# Minibinder substitutions against a PIN-family toxin

The target is a putative bacterial toxin-antitoxin system toxin component of the PIN family.

Target sequence: MRVLLDTNVLVAAFIARGNSNEVFDHCLTSHRLITSIWILDELEEKLLKKFHFSKADVKAVVSLVSNNAEMSEPSGLDGKVCRDADDDNILAAALAGKADCIVTGDKDLLVLKDYRGIKILSPTDFWEFEGRER

Starting minibinder: NISELKEELSEVIEKFREARKGSKANEIFIDMLENHPESSIKTLKQIIEEAEEDIYSDYKYDYDTYKRLYELLKEIKALQ

Here is the predicted structure of the unmutated complex.
Amino acid sequence: MRVLLDTNVLVAAFIARGNSNEVFDHCLTSHRLITSIWILDELEEKLLKKFHFSKADVKAVVSLVSNNAEMSEPSGLDGKVCRDADDDNILAAALAGKADCIVTGDKDLLVLKDYRGIKILSPTDFWEFEGRER
Amino acid sequence: NISELKEELSEVIEKFREARKGSKANEIFIDMLENHPESSIKTLKQIIEEAEEDIYSDYKYDYDTYKRLYELLKEIKALQ
């Protein structure tokens, strides 16, 4: 499958033991990870400014993701979909990258459930969805 | 003493490493704890705050470990 992980799932994958870490590691070997420059920039900003990673550690994280992901080049959405423009950027990246699913903990995205054939899943729900697609 | 604190720090880090064995993402975090202890103090403080604000978050799973790492790094820094 083609899987896009939102920024907060990527952050949690690197600093927490849990479903985000397990989904990320699984996608590295079993799926095609989809990301965008916007997501990587947001990841870098959060790790540097919110989580106080050193510049060297942020570079290691971003390099691991970018070296193992296909880059999406979004052209934007036809109008506003979500309350938060950052969520629309996630949808645009997934659409342009032809993602099969988005993995997110954001309730504003999760309430959509499906956006133009792209499933929107929590890290927990990802495993059930993957089992159905096999 | 500082030697005992450093020994405990290594033991806690090793338990955290073994719990996430094989994870490439975890290897980067562990290297940060070992190689950038001063920035790690700030990182751990933020992680603890995230876990306290959202009891269902991924960060809650290792809450006690984050707190112990934070305390150990702070105590070692204070003795140097």

All structures and outcomes described here came from computation, not from experiment.

## 1. I47V

Ile47, in the binder's third helix, packed against the target's Ile15 and Phe51. With valine there, predicted affinity rose, and this variant became the incumbent. Val47 kept both partners, so the contacts do not explain the gain, though the smaller side chain may have fitted more comfortably.

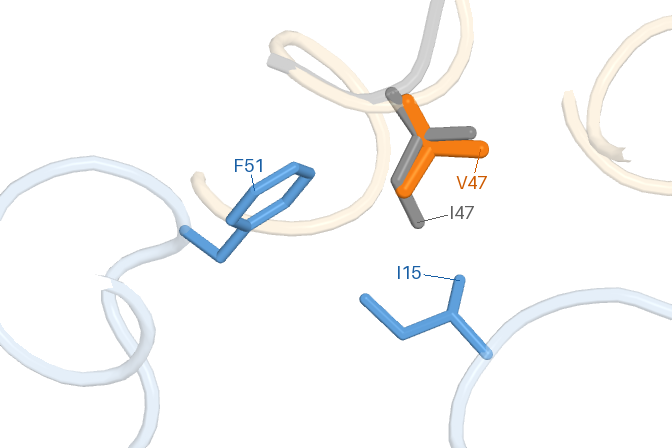
I47V beside target Ile15 and Phe51, with the old side chain gray, the new one orange and target residues blue. Only one of the repeated predictions is pictured each time, with dashes for its possible hydrogen bonds; some don't hold up in repeat predictions, and the text doesn't count them.

## 2. K42D and E50R

In the same helix, Lys42 lay against target His52, while Glu50 touched target Phe51 and formed a salt bridge with target Lys50. Reversing both charges left predicted affinity about level, and the incumbent stayed. Asp42 still met His52; Arg50 kept Phe51 but lost the bridge. Either that bridge mattered little here or the substitutions offset each other.

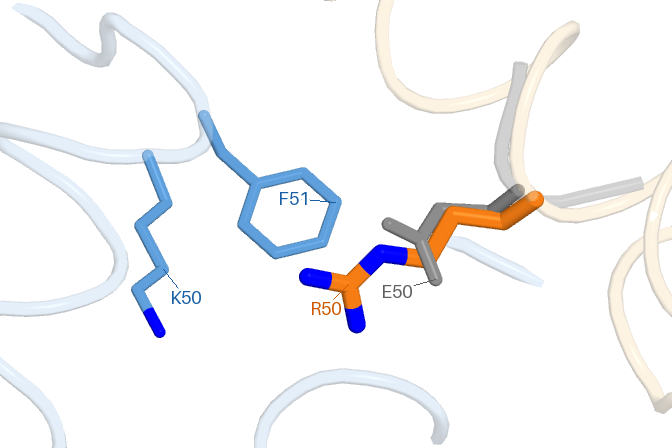
E50R with target Lys50 and Phe51.

## 3. N26I

Asn26, in the binder's second helix, had no steady target contact. Isoleucine was predicted to diminish binding. It reached target Ala16 and Asn21, and binder Arg20 gained polar contacts, but binder His36 and Asp58 lost hydrogen bonds to the target. The new packing may have nudged the binder at a cost elsewhere.

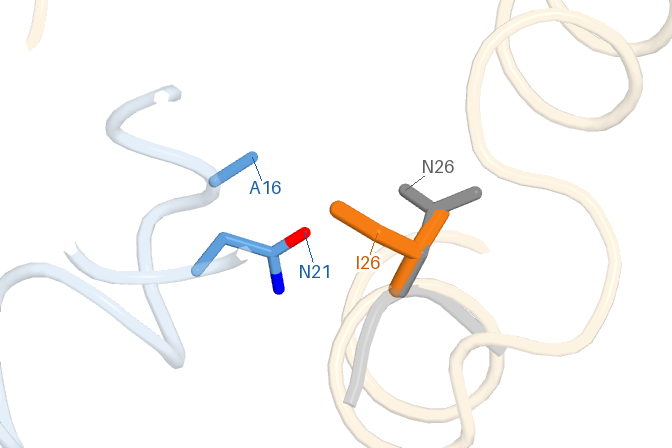
N26I with target Ala16 and Asn21.

## 4. T65A

Thr65, in the binder's fourth helix, made no consistent contact with the target. Predicted affinity was essentially unchanged with alanine, which made none either, and the incumbent was retained.

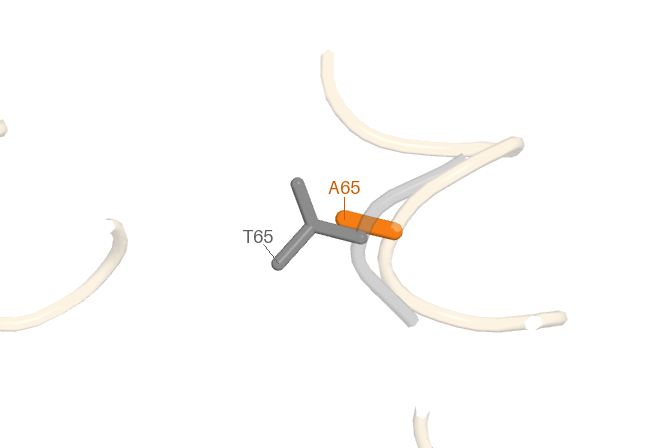
T65A, with no target residue near enough to draw.

## 5. Q46D

Gln46, in the binder's third helix, rested on target Lys50 and Phe51. The modelled interface deteriorated with aspartate. Asp46 kept Phe51 and hydrogen-bonded to target His52, but no longer touched Lys50, probably because it was too short, despite its complementary charge.

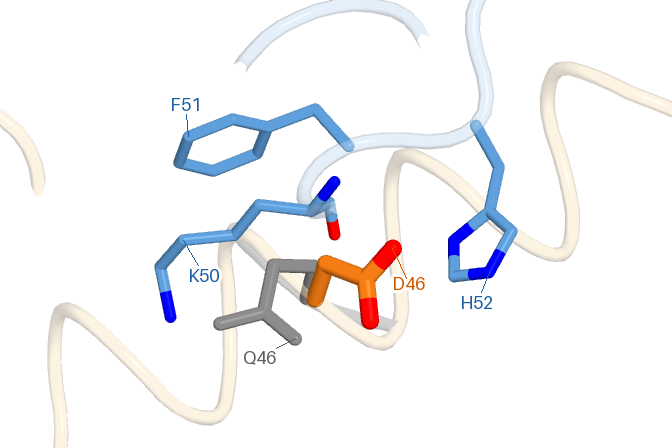
Q46D with target Lys50, Phe51 and His52.

## 6. R20Q and I28F

Arg20, in a binder loop, packed on target Arg17, and Ile28, in the second helix, sat among target Phe14, Ala60, Val61 and Leu64. Predicted affinity fell for the pair. Both new residues kept those partners, but binder Met32 and His36 lost target Asp57. The larger ring may have pushed the helix outward, although the arginine's removal could also have been responsible.

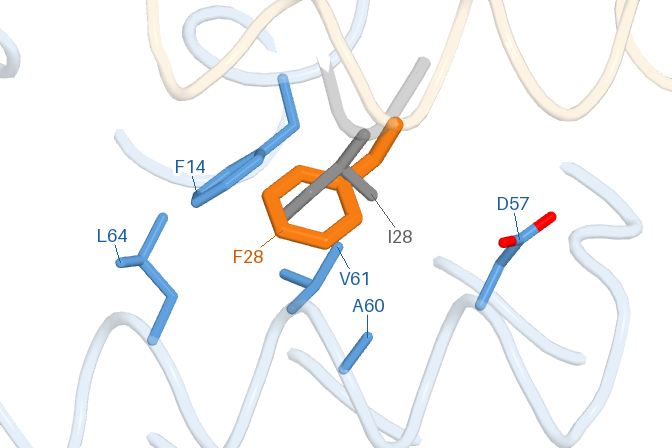
I28F with target Phe14, Asp57, Ala60, Val61 and Leu64.

## 7. F29M

Phe29, in the binder's second helix, packed against target Ile15. With methionine, predicted affinity fell sharply. Met29 only grazed target Phe14 and Ile15, and binder His36 and Asp58 lost hydrogen bonds across the interface. A flexible chain apparently could not replace the ring's broad, rigid surface.

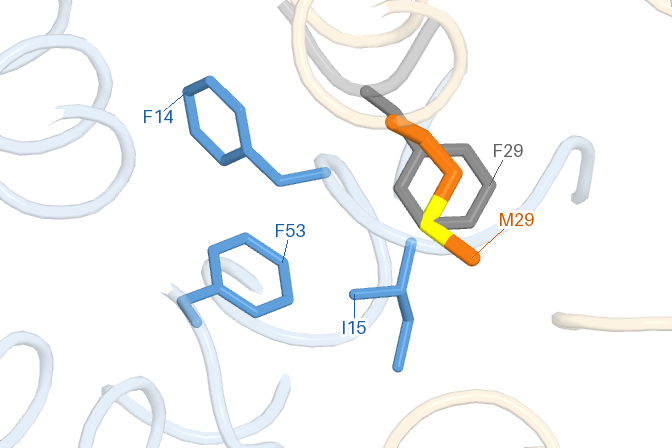
F29M with target Phe14, Ile15 and Phe53.

## 8. F29Y

This variant added a hydroxyl to the same binder ring, next to target Ile15. Predicted affinity was lower than the incumbent's. Tyr29 kept Ile15 and reached target Phe53, while binder Tyr59 lost target Phe51. The hydroxyl probably suited these nonpolar surroundings poorly.

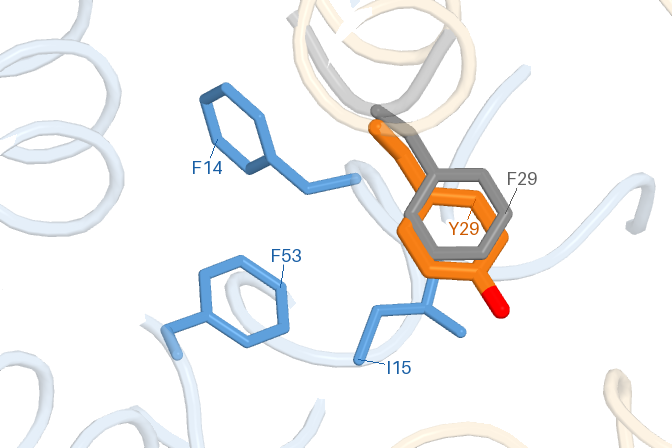
F29Y with target Phe14, Ile15 and Phe53.

## 9. A25W

Ala25, in the binder's second helix, nestled against target Phe14 and Phe24. Tryptophan was predicted to diminish binding. It added contacts with target Val61 and Leu64, but binder His36 lost target Asp57 and binder Tyr59 lost target Phe51. The indole probably needed more room than the close approach allowed.

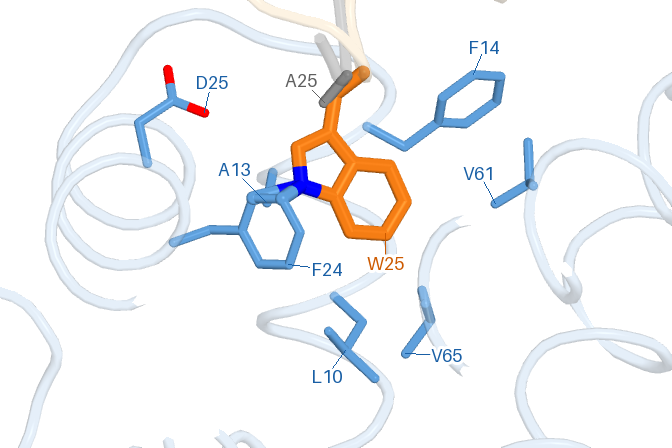
A25W amid target residues including Phe14, Phe24 and Val61.

## 10. M32Y

Farther along that helix, Met32 touched target Phe53 and Asp57. Tyrosine made little difference to predicted affinity and was not carried forward. It kept both partners and hydrogen-bonded to the backbone of target His52, while binder Tyr59 lost target Phe51. The site seemed to tolerate a ring without rewarding it.

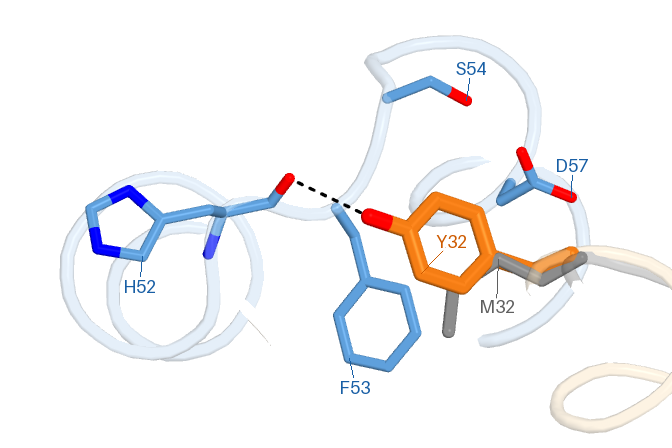
M32Y with target His52, Phe53, Ser54 and Asp57.

## 11. A25V and Q46W

Two binder residues were enlarged together: Ala25, against target Phe14 and Phe24, and Gln46, against target Lys50 and Phe51. The modelled interface deteriorated severely, and no reliable binding arrangement emerged. Crowding was plausible, but there were no trustworthy contacts to implicate either substitution.

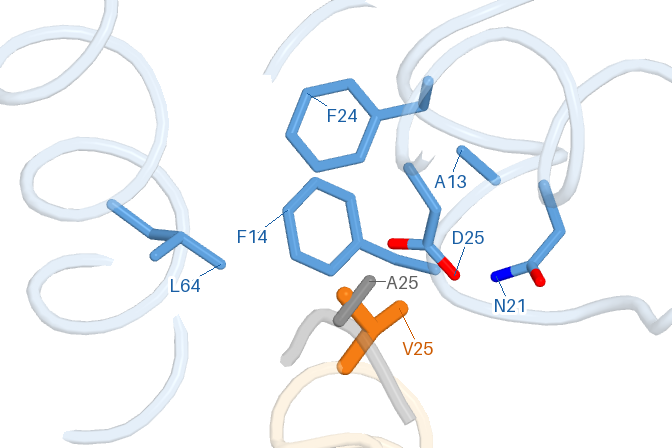
A25V near target residues including Phe14, Phe24 and Leu64.

## 12. E50D

The binder's Glu50 paired with target Lys50 and touched target Phe51. Shortening it to aspartate was predicted to boost binding, making this the new incumbent alongside Val47. Asp50 kept the salt bridge and released Phe51, while binder Arg20 gained a hydrogen bond to target Asn21 and a salt bridge with target Asp25. Withdrawing a carboxylate from the aromatic surface may have let the binder settle better.

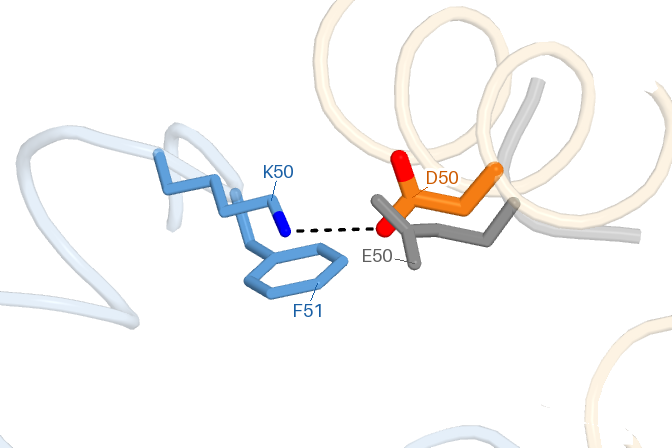
E50D with target Lys50 and Phe51.

## 13. Q46M

Binder Gln46, still on target Lys50 and Phe51, was replaced by a nonpolar residue of similar length. Predicted affinity fell. Met46 touched only Lys50, and the neighboring binder Asp50 lost its salt bridge to that lysine. Glutamine may have helped keep the lysine in position.

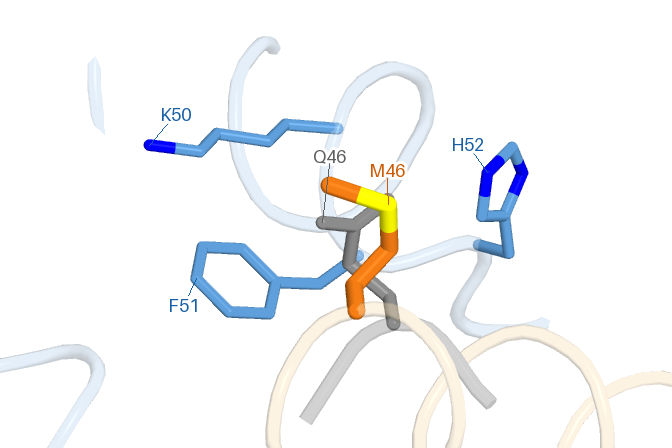
Q46M with target Lys50, Phe51 and His52.

## 14. F29Y and H36R

Binder Phe29 now touched target Phe14 and Ile15, and His36, in the loop after the second helix, hydrogen-bonded to target Asp57. The double substitution had lower predicted affinity. Arg36 formed a salt bridge with Asp57, but Tyr29 kept only Ile15, and binder Ile28 lost target Leu64. Tyrosine was the likelier cause, given its earlier result alone, though arginine was never isolated.

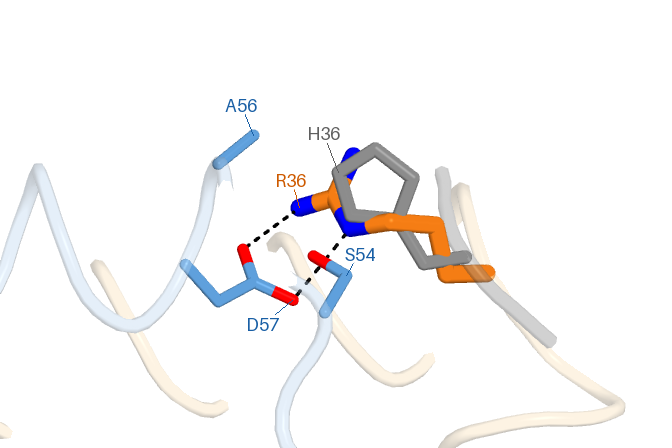
H36R with target Ser54, Ala56 and Asp57.

## 15. N26I

In the current incumbent, binder Asn26 just brushed target Asn21. This time isoleucine left predicted affinity about the same, and it was not adopted. Ile26 packed on Asn21 without the losses seen in variant 3, suggesting that its effect depended on the surrounding design.

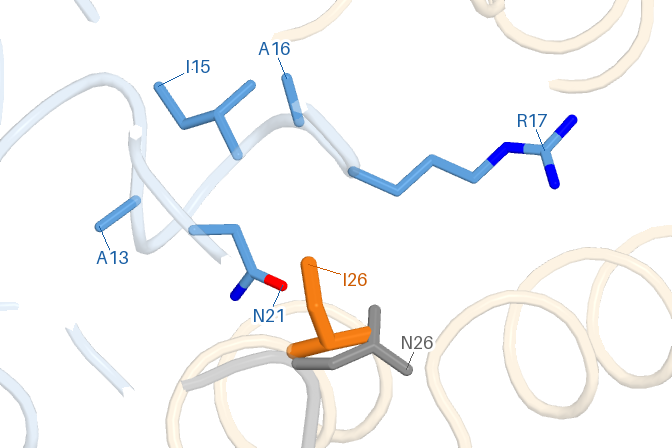
N26I near target residues including Ala16, Arg17 and Asn21.

## 16. Y61F and D62E

Tyr61 and Asp62, in the binder's fourth helix, both touched target Arg17, with Asp62 forming a salt bridge. The modelled interface deteriorated when both were replaced. Phe61 made no steady contact; Glu62 still touched Arg17 and hydrogen-bonded to the backbone of target Gly18, but the bridge was gone. Binder Ala19 and Arg20 also lost Arg17, so a looser hold on that arginine probably contributed.

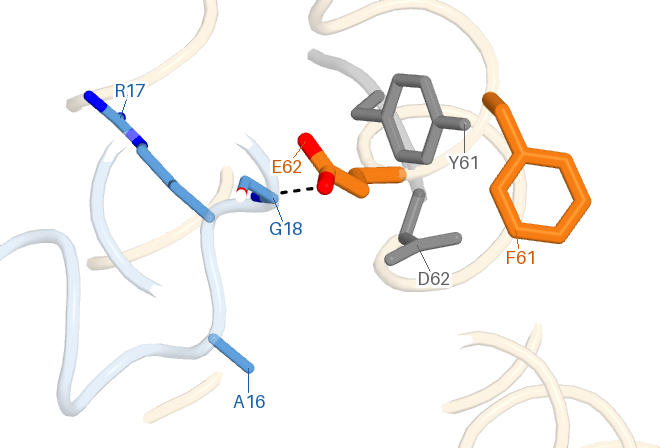
Y61F and D62E with target Ala16, Arg17 and Gly18.

## 17. K42E and D58E

Binder Lys42 lay against target His52. Asp58, in the fourth helix, touched target Gly18 and hydrogen-bonded to the backbone of target Asn19 and Ser20, and to the serine's side chain. Predicted affinity rose with two glutamates, and the variant became the incumbent.

Glu42 kept His52, while Glu58 preserved the hydrogen bonds and packed on Asn19 and Ser20 instead of Gly18. Binder Asn26 gained a hydrogen bond to target Arg17, which binder Ala19 and Tyr61 released. The longer Glu58 may have fitted this helix start better, where backbone amides welcome a carboxylate, but neither substitution was tested alone.

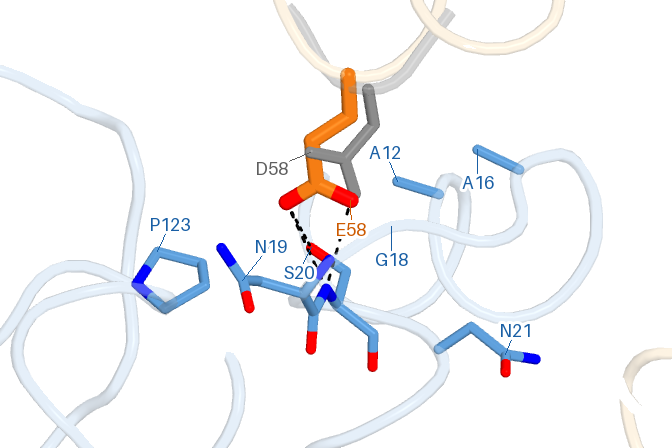
D58E near target residues including Gly18, Asn19 and Ser20.

## 18. N26I and Q46M

Binder Asn26 now hydrogen-bonded to target Arg17, and Gln46 still rested on target Lys50 and Phe51. Predicted affinity was much lower with both replaced. Ile26 moved to target Ala16 and Asn21, and Met46 kept only Phe51. Arg17 left binder Phe16 and Arg20 and paired with binder Asp50 and Asp54. Losing the asparagine's hydrogen bond may have compounded the cost of methionine seen earlier.

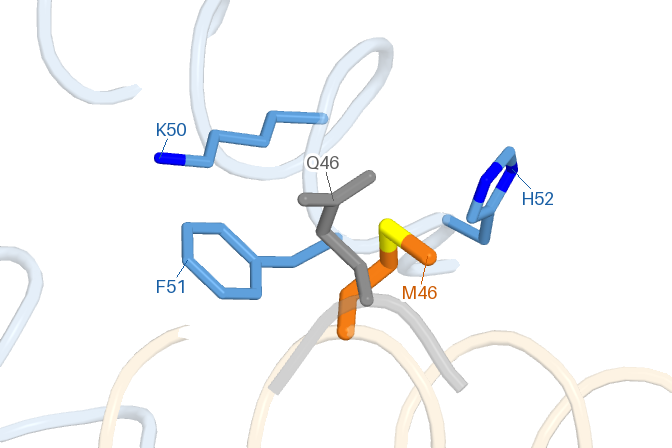
Q46M with target Lys50, Phe51 and His52.

## The final design

Variant 17 was the best overall, carrying K42E, I47V, E50D and D58E. Its predicted affinity was far higher than the starting design's, and its interface was modelled with confidence.

Final sequence: NISELKEELSEVIEKFREARKGSKANEIFIDMLENHPESSIETLKQVIEDAEEDIYSEYKYDYDTYKRLYELLKEIKALQ

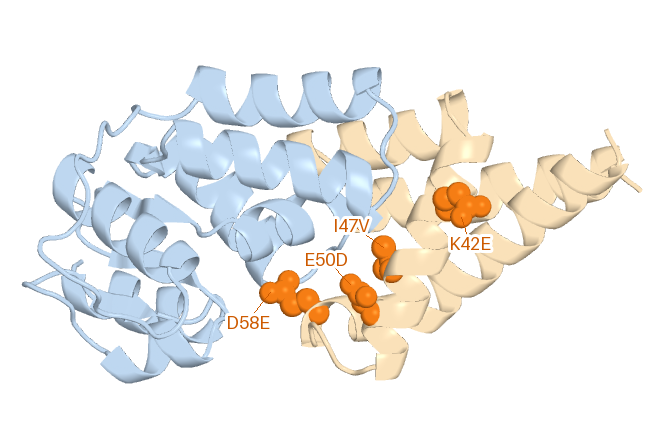
The final complex, with the target pale blue, the binder pale orange and side chains differing from the start as orange spheres.

## What the predictions favored

The predictions favored closely fitted nonpolar side chains over the target's Phe14, Ile15, Phe24 and Phe51. On the binder, that meant a small Ala25, Phe29 rather than methionine or tyrosine, and Val47 rather than isoleucine. Ile28 and Tyr59 completed this patch, and position 32 accepted methionine or tyrosine.

Around it, the favored binder was polar. Gln46 and Asp50 met target Lys50, Glu58 engaged target Asn19 and Ser20, and His36 bonded to target Asp57. Asn26 and Asp62 flanked target Arg17, while Arg20 reached target Asp25. Support for Glu42 and Glu58 applied only to the pair.

The models argued against adding bulk at position 25, replacing Phe29 or Gln46, and making position 26 hydrophobic. Extra local contacts often came with losses elsewhere, whereas the predicted gains came mostly from adding or removing a single carbon while keeping the side chain's chemistry.